A tyrosine on a β-strand of the DUF1292 domain-containing protein from Anaerolineae was the landmark of the target site, offering both a backbone to pair with and an aromatic ring to lie against. Several acidic residues lay nearby. The starting design, a 93-residue minibinder, ran its first strand alongside this target strand.

Target sequence: MALELLNGSLVVDIFYDPKDREFEDNICVCLKEFGPDEEKILYANETNIYLTAEEARAFSDLLLEAADKSSHASR

Starting binder sequence: HLSPIEQMQRYLEQQPGVEIIEARDVEGFRRLASWVFRDPDGNPVATVYRLLDPANGNVELYVAFVGDRVYLVSAEQAREALAAANAIIKAAQ

All structures and binding outcomes described here were computed, and none was measured experimentally. Each variant was made by substitution in the best binder so far, termed the parent.

## Variant 1: A33R

A33, in the binder's first strand, only grazed target N48, I49 and Y50. With A33R, predicted binding suffered. The variant could not be placed reliably on the target, so its contacts were unknown, but arginine may have been too large for the space. Alanine was retained.

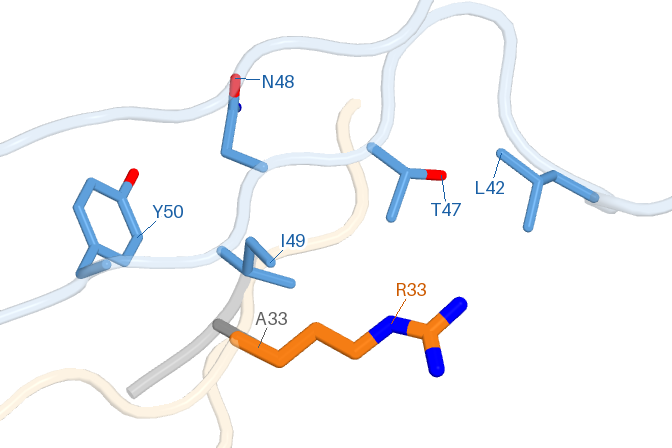
A33R near target N48, I49 and Y50, with the old side chain in gray, the new one in orange and target residues in blue. Each close-up shows one of several predicted models, with close polar atoms joined by dashes; the text follows the consensus of the predictions, so the two can differ.

## Variant 2: S34R

S34R replaced the next residue along, a serine that paired with the backbone of target N48, hydrogen-bonded to N48 and Y50, and rested against Y50. Compared with the parent, it was predicted to bind about equally well. Arginine kept the backbone pairing and formed a salt bridge with target E46, but lost the Y50 contacts, so gain and loss may have cancelled. It was not kept.

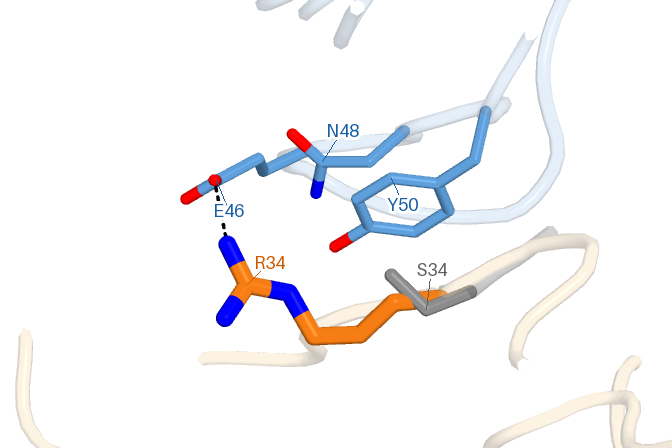
S34R with target E46, N48 and Y50.

## Variant 3: R38Y

Further along the strand, R38Y replaced an arginine that had a backbone hydrogen bond to target N45 and a salt bridge with target E46. Modelling suggested better binding to the target. Tyrosine preserved the backbone bond, lay against N45 and hydrogen-bonded to E46, while binder R30 ceased to pack against target D25. The ring probably helped by covering N45 while still offering E46 a polar partner. This variant became the parent.

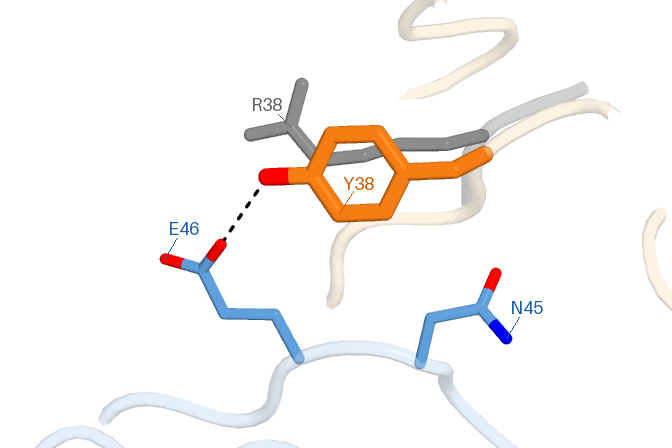
R38Y with target N45 and E46.

## Variant 4: L32M

L32, also in the first strand, met target Y50 through a hydrogen bond between backbones. With L32M, predicted binding was essentially unaffected. Methionine made the same bond, as expected of an interaction that does not involve the side chain. Binder R30 gained contacts with target D25 and E55 to no evident benefit, and the parent stood.

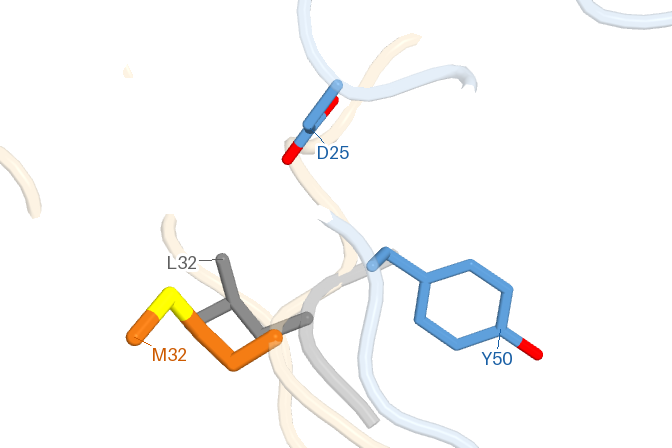
L32M with target D25 and Y50.

## Variant 5: V36T

V36T put a hydroxyl at a strand position where valine paired with the backbone of target N45 and E46 and leaned on E46. Relative to the parent, computed binding was about the same. Threonine kept the pairing but lost the packing, and new contacts elsewhere included binder Y38 with target F34 and binder K90 with target D37. Its β-branched shape probably suited the strand much as valine's did. Valine was retained.

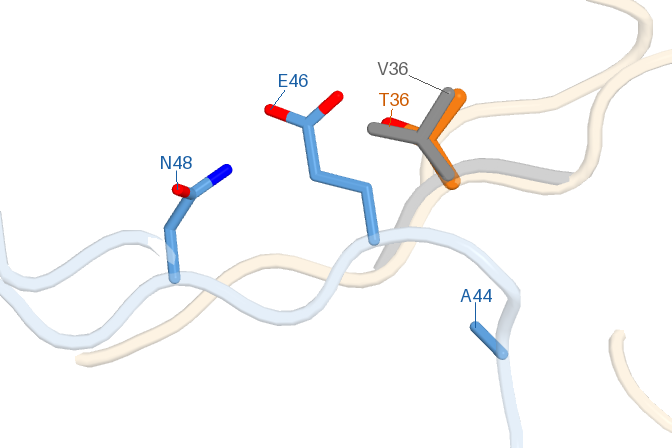
V36T with target A44, E46 and N48.

## Variant 6: S34D/F37L

S34D/F37L changed two strand residues, the serine bonded to target N48 and Y50 and a phenylalanine resting on target A44. The calculation suggested unchanged binding. Aspartate kept the hydrogen bonds and packed against both partners, leucine still reached A44, and binder R31 gained a hydrogen bond to target Y50. Each replacement seemed to do its predecessor's job, although neither was tested alone. The pair was not carried forward.

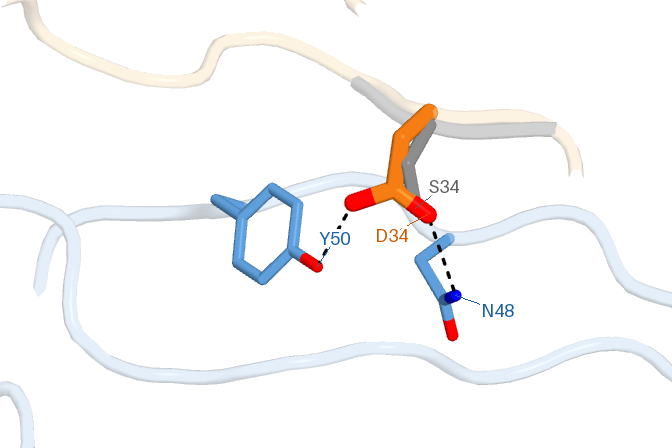
S34D with target N48 and Y50.

## Variant 7: A33R

A33R was made again, now in the parent carrying Y38, where the alanine still only brushed target N48, I49 and Y50. Predicted binding suffered severely. Once more no dependable arrangement of the complex emerged. The light contacts of alanine may have reflected a confined space, where a long, charged side chain would disrupt the strand pairing. The substitution was discarded.

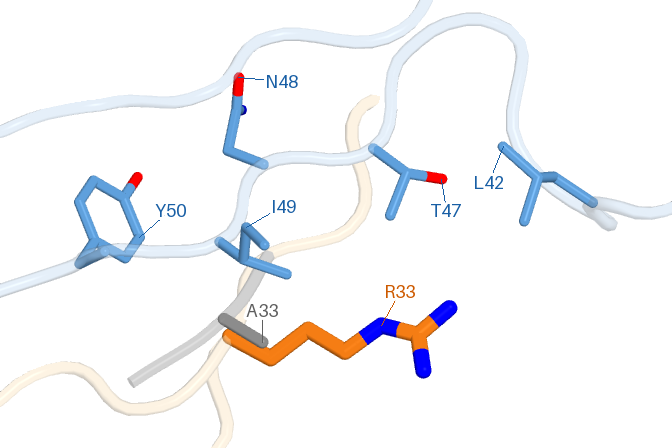
A33R with target L42, T47, N48, I49 and Y50.

## Variant 8: K90F

K90F altered a lysine in the binder's second helix that had no persistent target contact in this parent. The variant was expected to bind about as well as the parent. Phenylalanine found no lasting partner either, which probably explained the result, despite added packing of binder R30 on target D25 and binder Y38 on target E46. Lysine stayed.

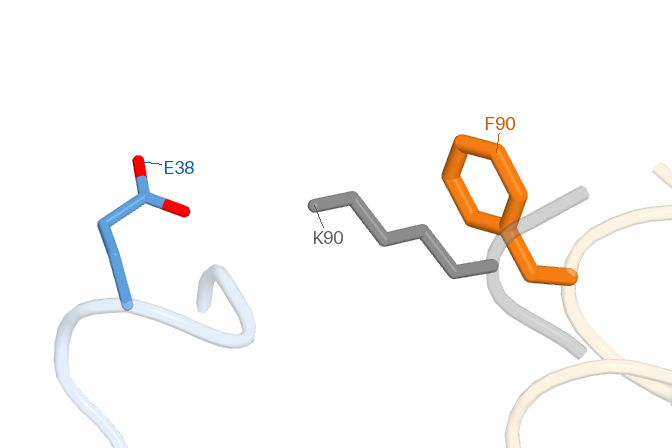
K90F with target E38.

## Variant 9: F37N

F37N exchanged the strand phenylalanine lying on target A44 for a smaller, polar residue. The prediction pointed to better binding. Asparagine still touched A44 and added a hydrogen bond to the backbone of target N45. Elsewhere, binder W35 gained packing against target Y43, and binder R30 and R31 gained contacts with target D25. Neither phenylalanine nor leucine can make such a side-chain hydrogen bond, so it was a plausible source of the gain. This variant became the parent.

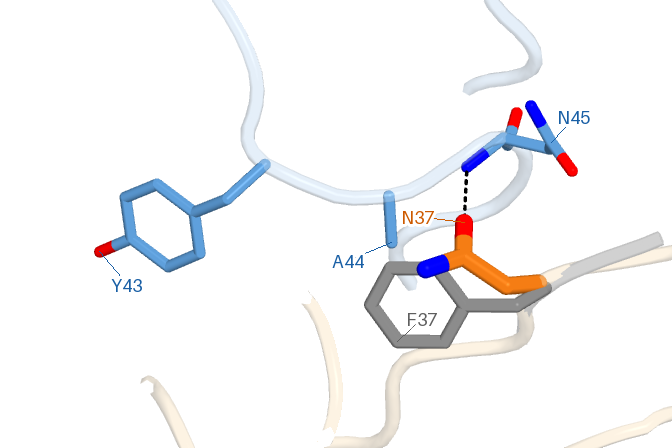
F37N with target Y43, A44 and N45.

## Variant 10: L2V

L2V shortened a loop residue near the binder's amino terminus that did not consistently touch the target. Modelled binding was essentially unaffected. Valine made no stable contact either, presumably because the position lay outside the interface, and the parent was kept.

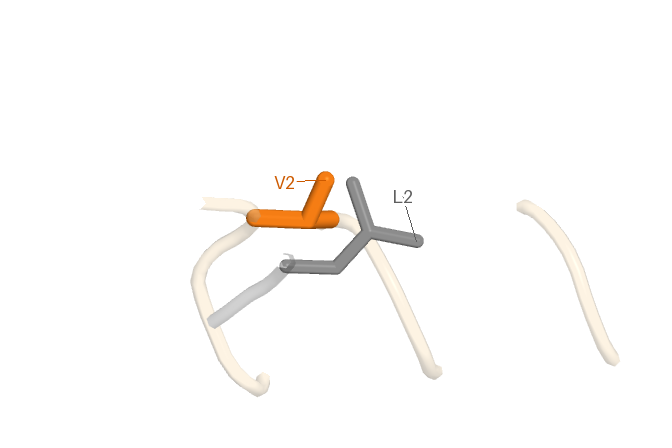
L2V, with no target residue near enough to be drawn.

## Variant 11: Y38K

Y38K replaced the strand tyrosine that packed against and hydrogen-bonded to target N45 and E46. Against the parent, it was predicted to bind worse. Lysine kept the backbone bond to N45 and formed a salt bridge with E46, reproducing the contacts of the original arginine, but lost the packing. Both basic residues thus fared worse than tyrosine, suggesting that a ring against this surface was worth more than a complementary charge. Tyrosine was retained.

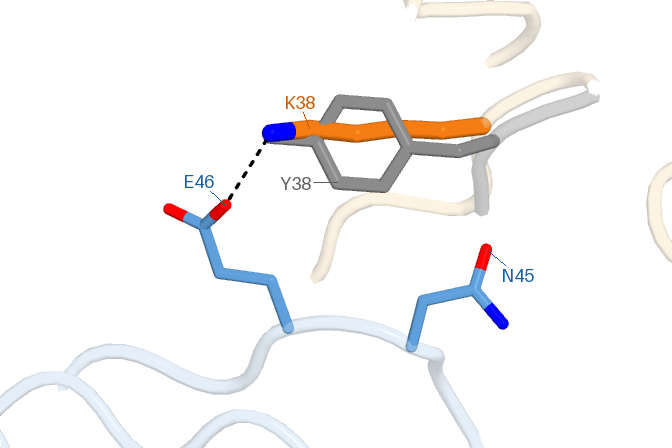
Y38K with target N45 and E46.

## Variant 12: Y38D/L82I

Y38D/L82I changed the same tyrosine together with a second-helix leucine that made only glancing contact with target Y43. Modelling indicated poorer binding. Aspartate lost the tyrosine's contacts and put a negative charge near target E46, whereas isoleucine settled against target Y43 and A44. Lost packing and repulsion at position 38 were the likelier cause, though the two substitutions were not separated. Neither was kept.

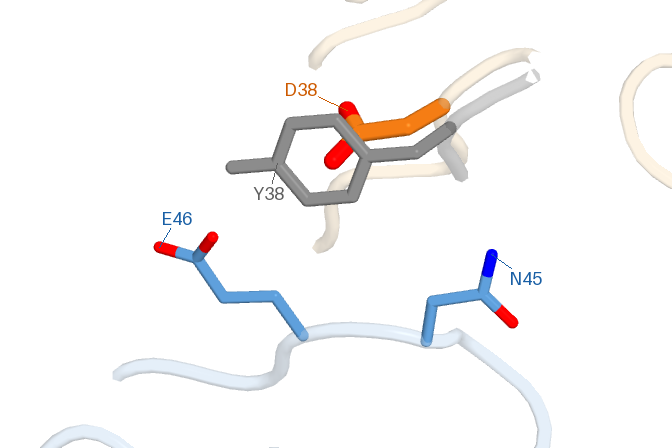
Y38D with target N45 and E46.

## Variant 13: N86D

N86, in the binder's second helix, hydrogen-bonded to target D37. With N86D, predicted binding improved. The hydrogen bond disappeared, and the new aspartate sat close to the like charge of D37, an arrangement that would ordinarily be unfavorable. The contacts therefore did not explain the result. The variant became the parent.

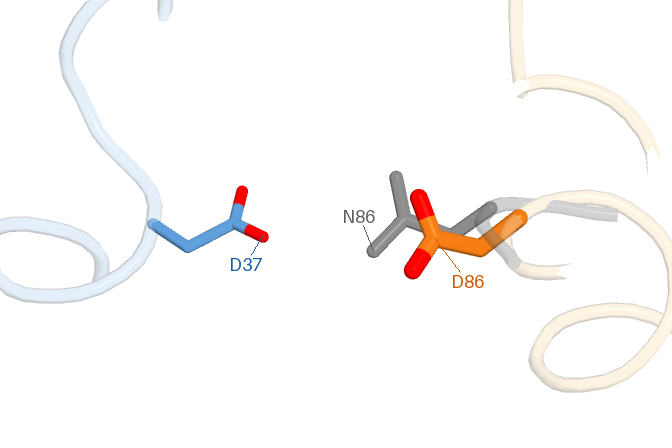
N86D with target D37.

## Variant 14: R30K/S34F

R30K/S34F altered two first-strand residues. The arginine had lain against target D25 and formed salt bridges with D25 and E55, while the serine had bonded to target N48 and Y50 and touched the latter. Compared with the parent, the variant was predicted to bind better.

Lysine packed against target D20, F23 and D25, formed salt bridges with both aspartates and hydrogen-bonded to the D25 backbone. Phenylalanine preserved the strand pairing and lay across target N48 and Y50. Binder R31 exchanged contacts with target F23 and D25 for a salt bridge to D17 and a hydrogen bond to Y50, and binder Y38 stopped packing against target E46. A closer fit to the acidic loop, aromatic packing on the strand, or both could have been responsible. The two substitutions were carried forward together.

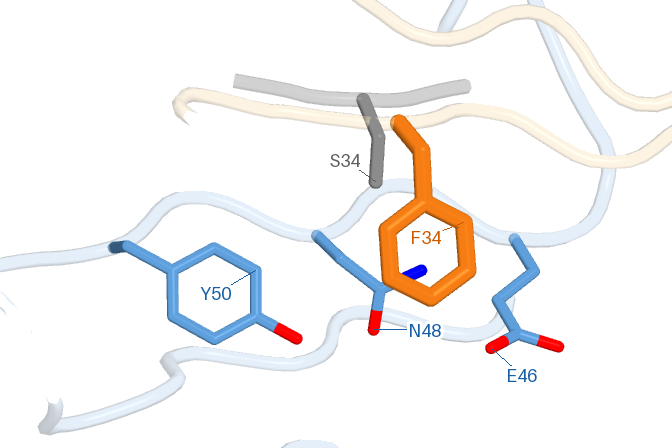
S34F with target E46, N48 and Y50.

## Variant 15: V70A

V70A trimmed a valine in the binder's fourth strand that had no sustained contact with the target. The computation suggested unchanged binding. Alanine likewise had no regular partner, so the position probably contributed little to the interface. The parent stood.

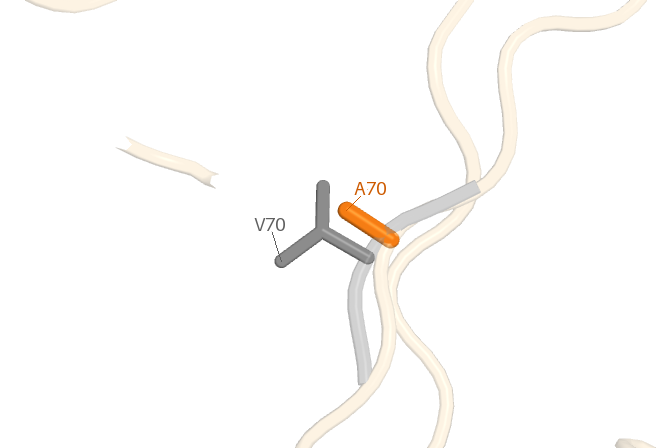
V70A, with no target residue close enough to appear.

## Variant 16: V36H

V36H replaced the strand valine that paired with target N45 and E46 and rested on E46. Here predicted binding suffered. Histidine retained both the pairing and the packing, so the contacts offered no explanation. Since threonine had been tolerated, the loss of a compact, β-branched side chain may have mattered. Valine was retained.

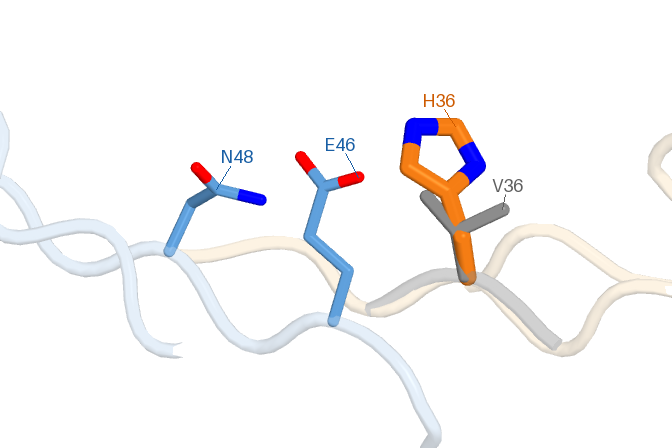
V36H with target E46 and N48.

## The resulting design

The best design overall was variant 14, which carried R30K/S34F/F37N/R38Y/N86D relative to the start. It was predicted to bind far better than the starting binder, and its interface was modelled with confidence.

Final binder sequence: HLSPIEQMQRYLEQQPGVEIIEARDVEGFKRLAFWVNYDPDGNPVATVYRLLDPANGNVELYVAFVGDRVYLVSAEQAREALAAADAIIKAAQ

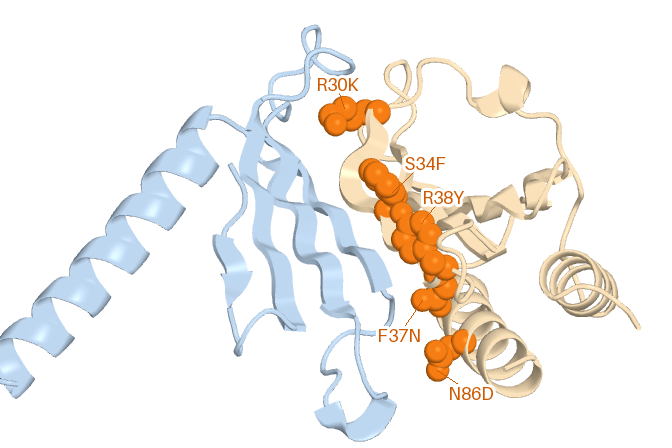
The whole final complex, with the target in pale blue, the binder in pale orange and side chains that differ from the start as orange spheres.

## What the target favored

The predictions favored a binder strand paired through the backbones of positions 32, 34 and 36 with the target segment from N45 to Y50. Along it, they preferred a small alanine at 33 against target I49, valine or threonine at 36, an asparagine at 37 able to reach the backbone of target N45, and a tyrosine at 38 that combined packing with a hydrogen bond to target E46. Position 32 accepted leucine or methionine, and binder W35, which was never varied, covered target A44 and T47.

Basic residues at binder positions 30 and 31 met the target's acidic loop of D17, D20 and D25, with lysine at 30 favored jointly with phenylalanine at the otherwise tolerant position 34. In the second helix, R79 lay on target Y43, K90 formed a salt bridge with target D37, and aspartate at 86 was preferred for reasons that remained unclear. The predictions argued against arginine at 33, histidine at 36 and a charged residue in place of the tyrosine at 38, even one that could form a salt bridge.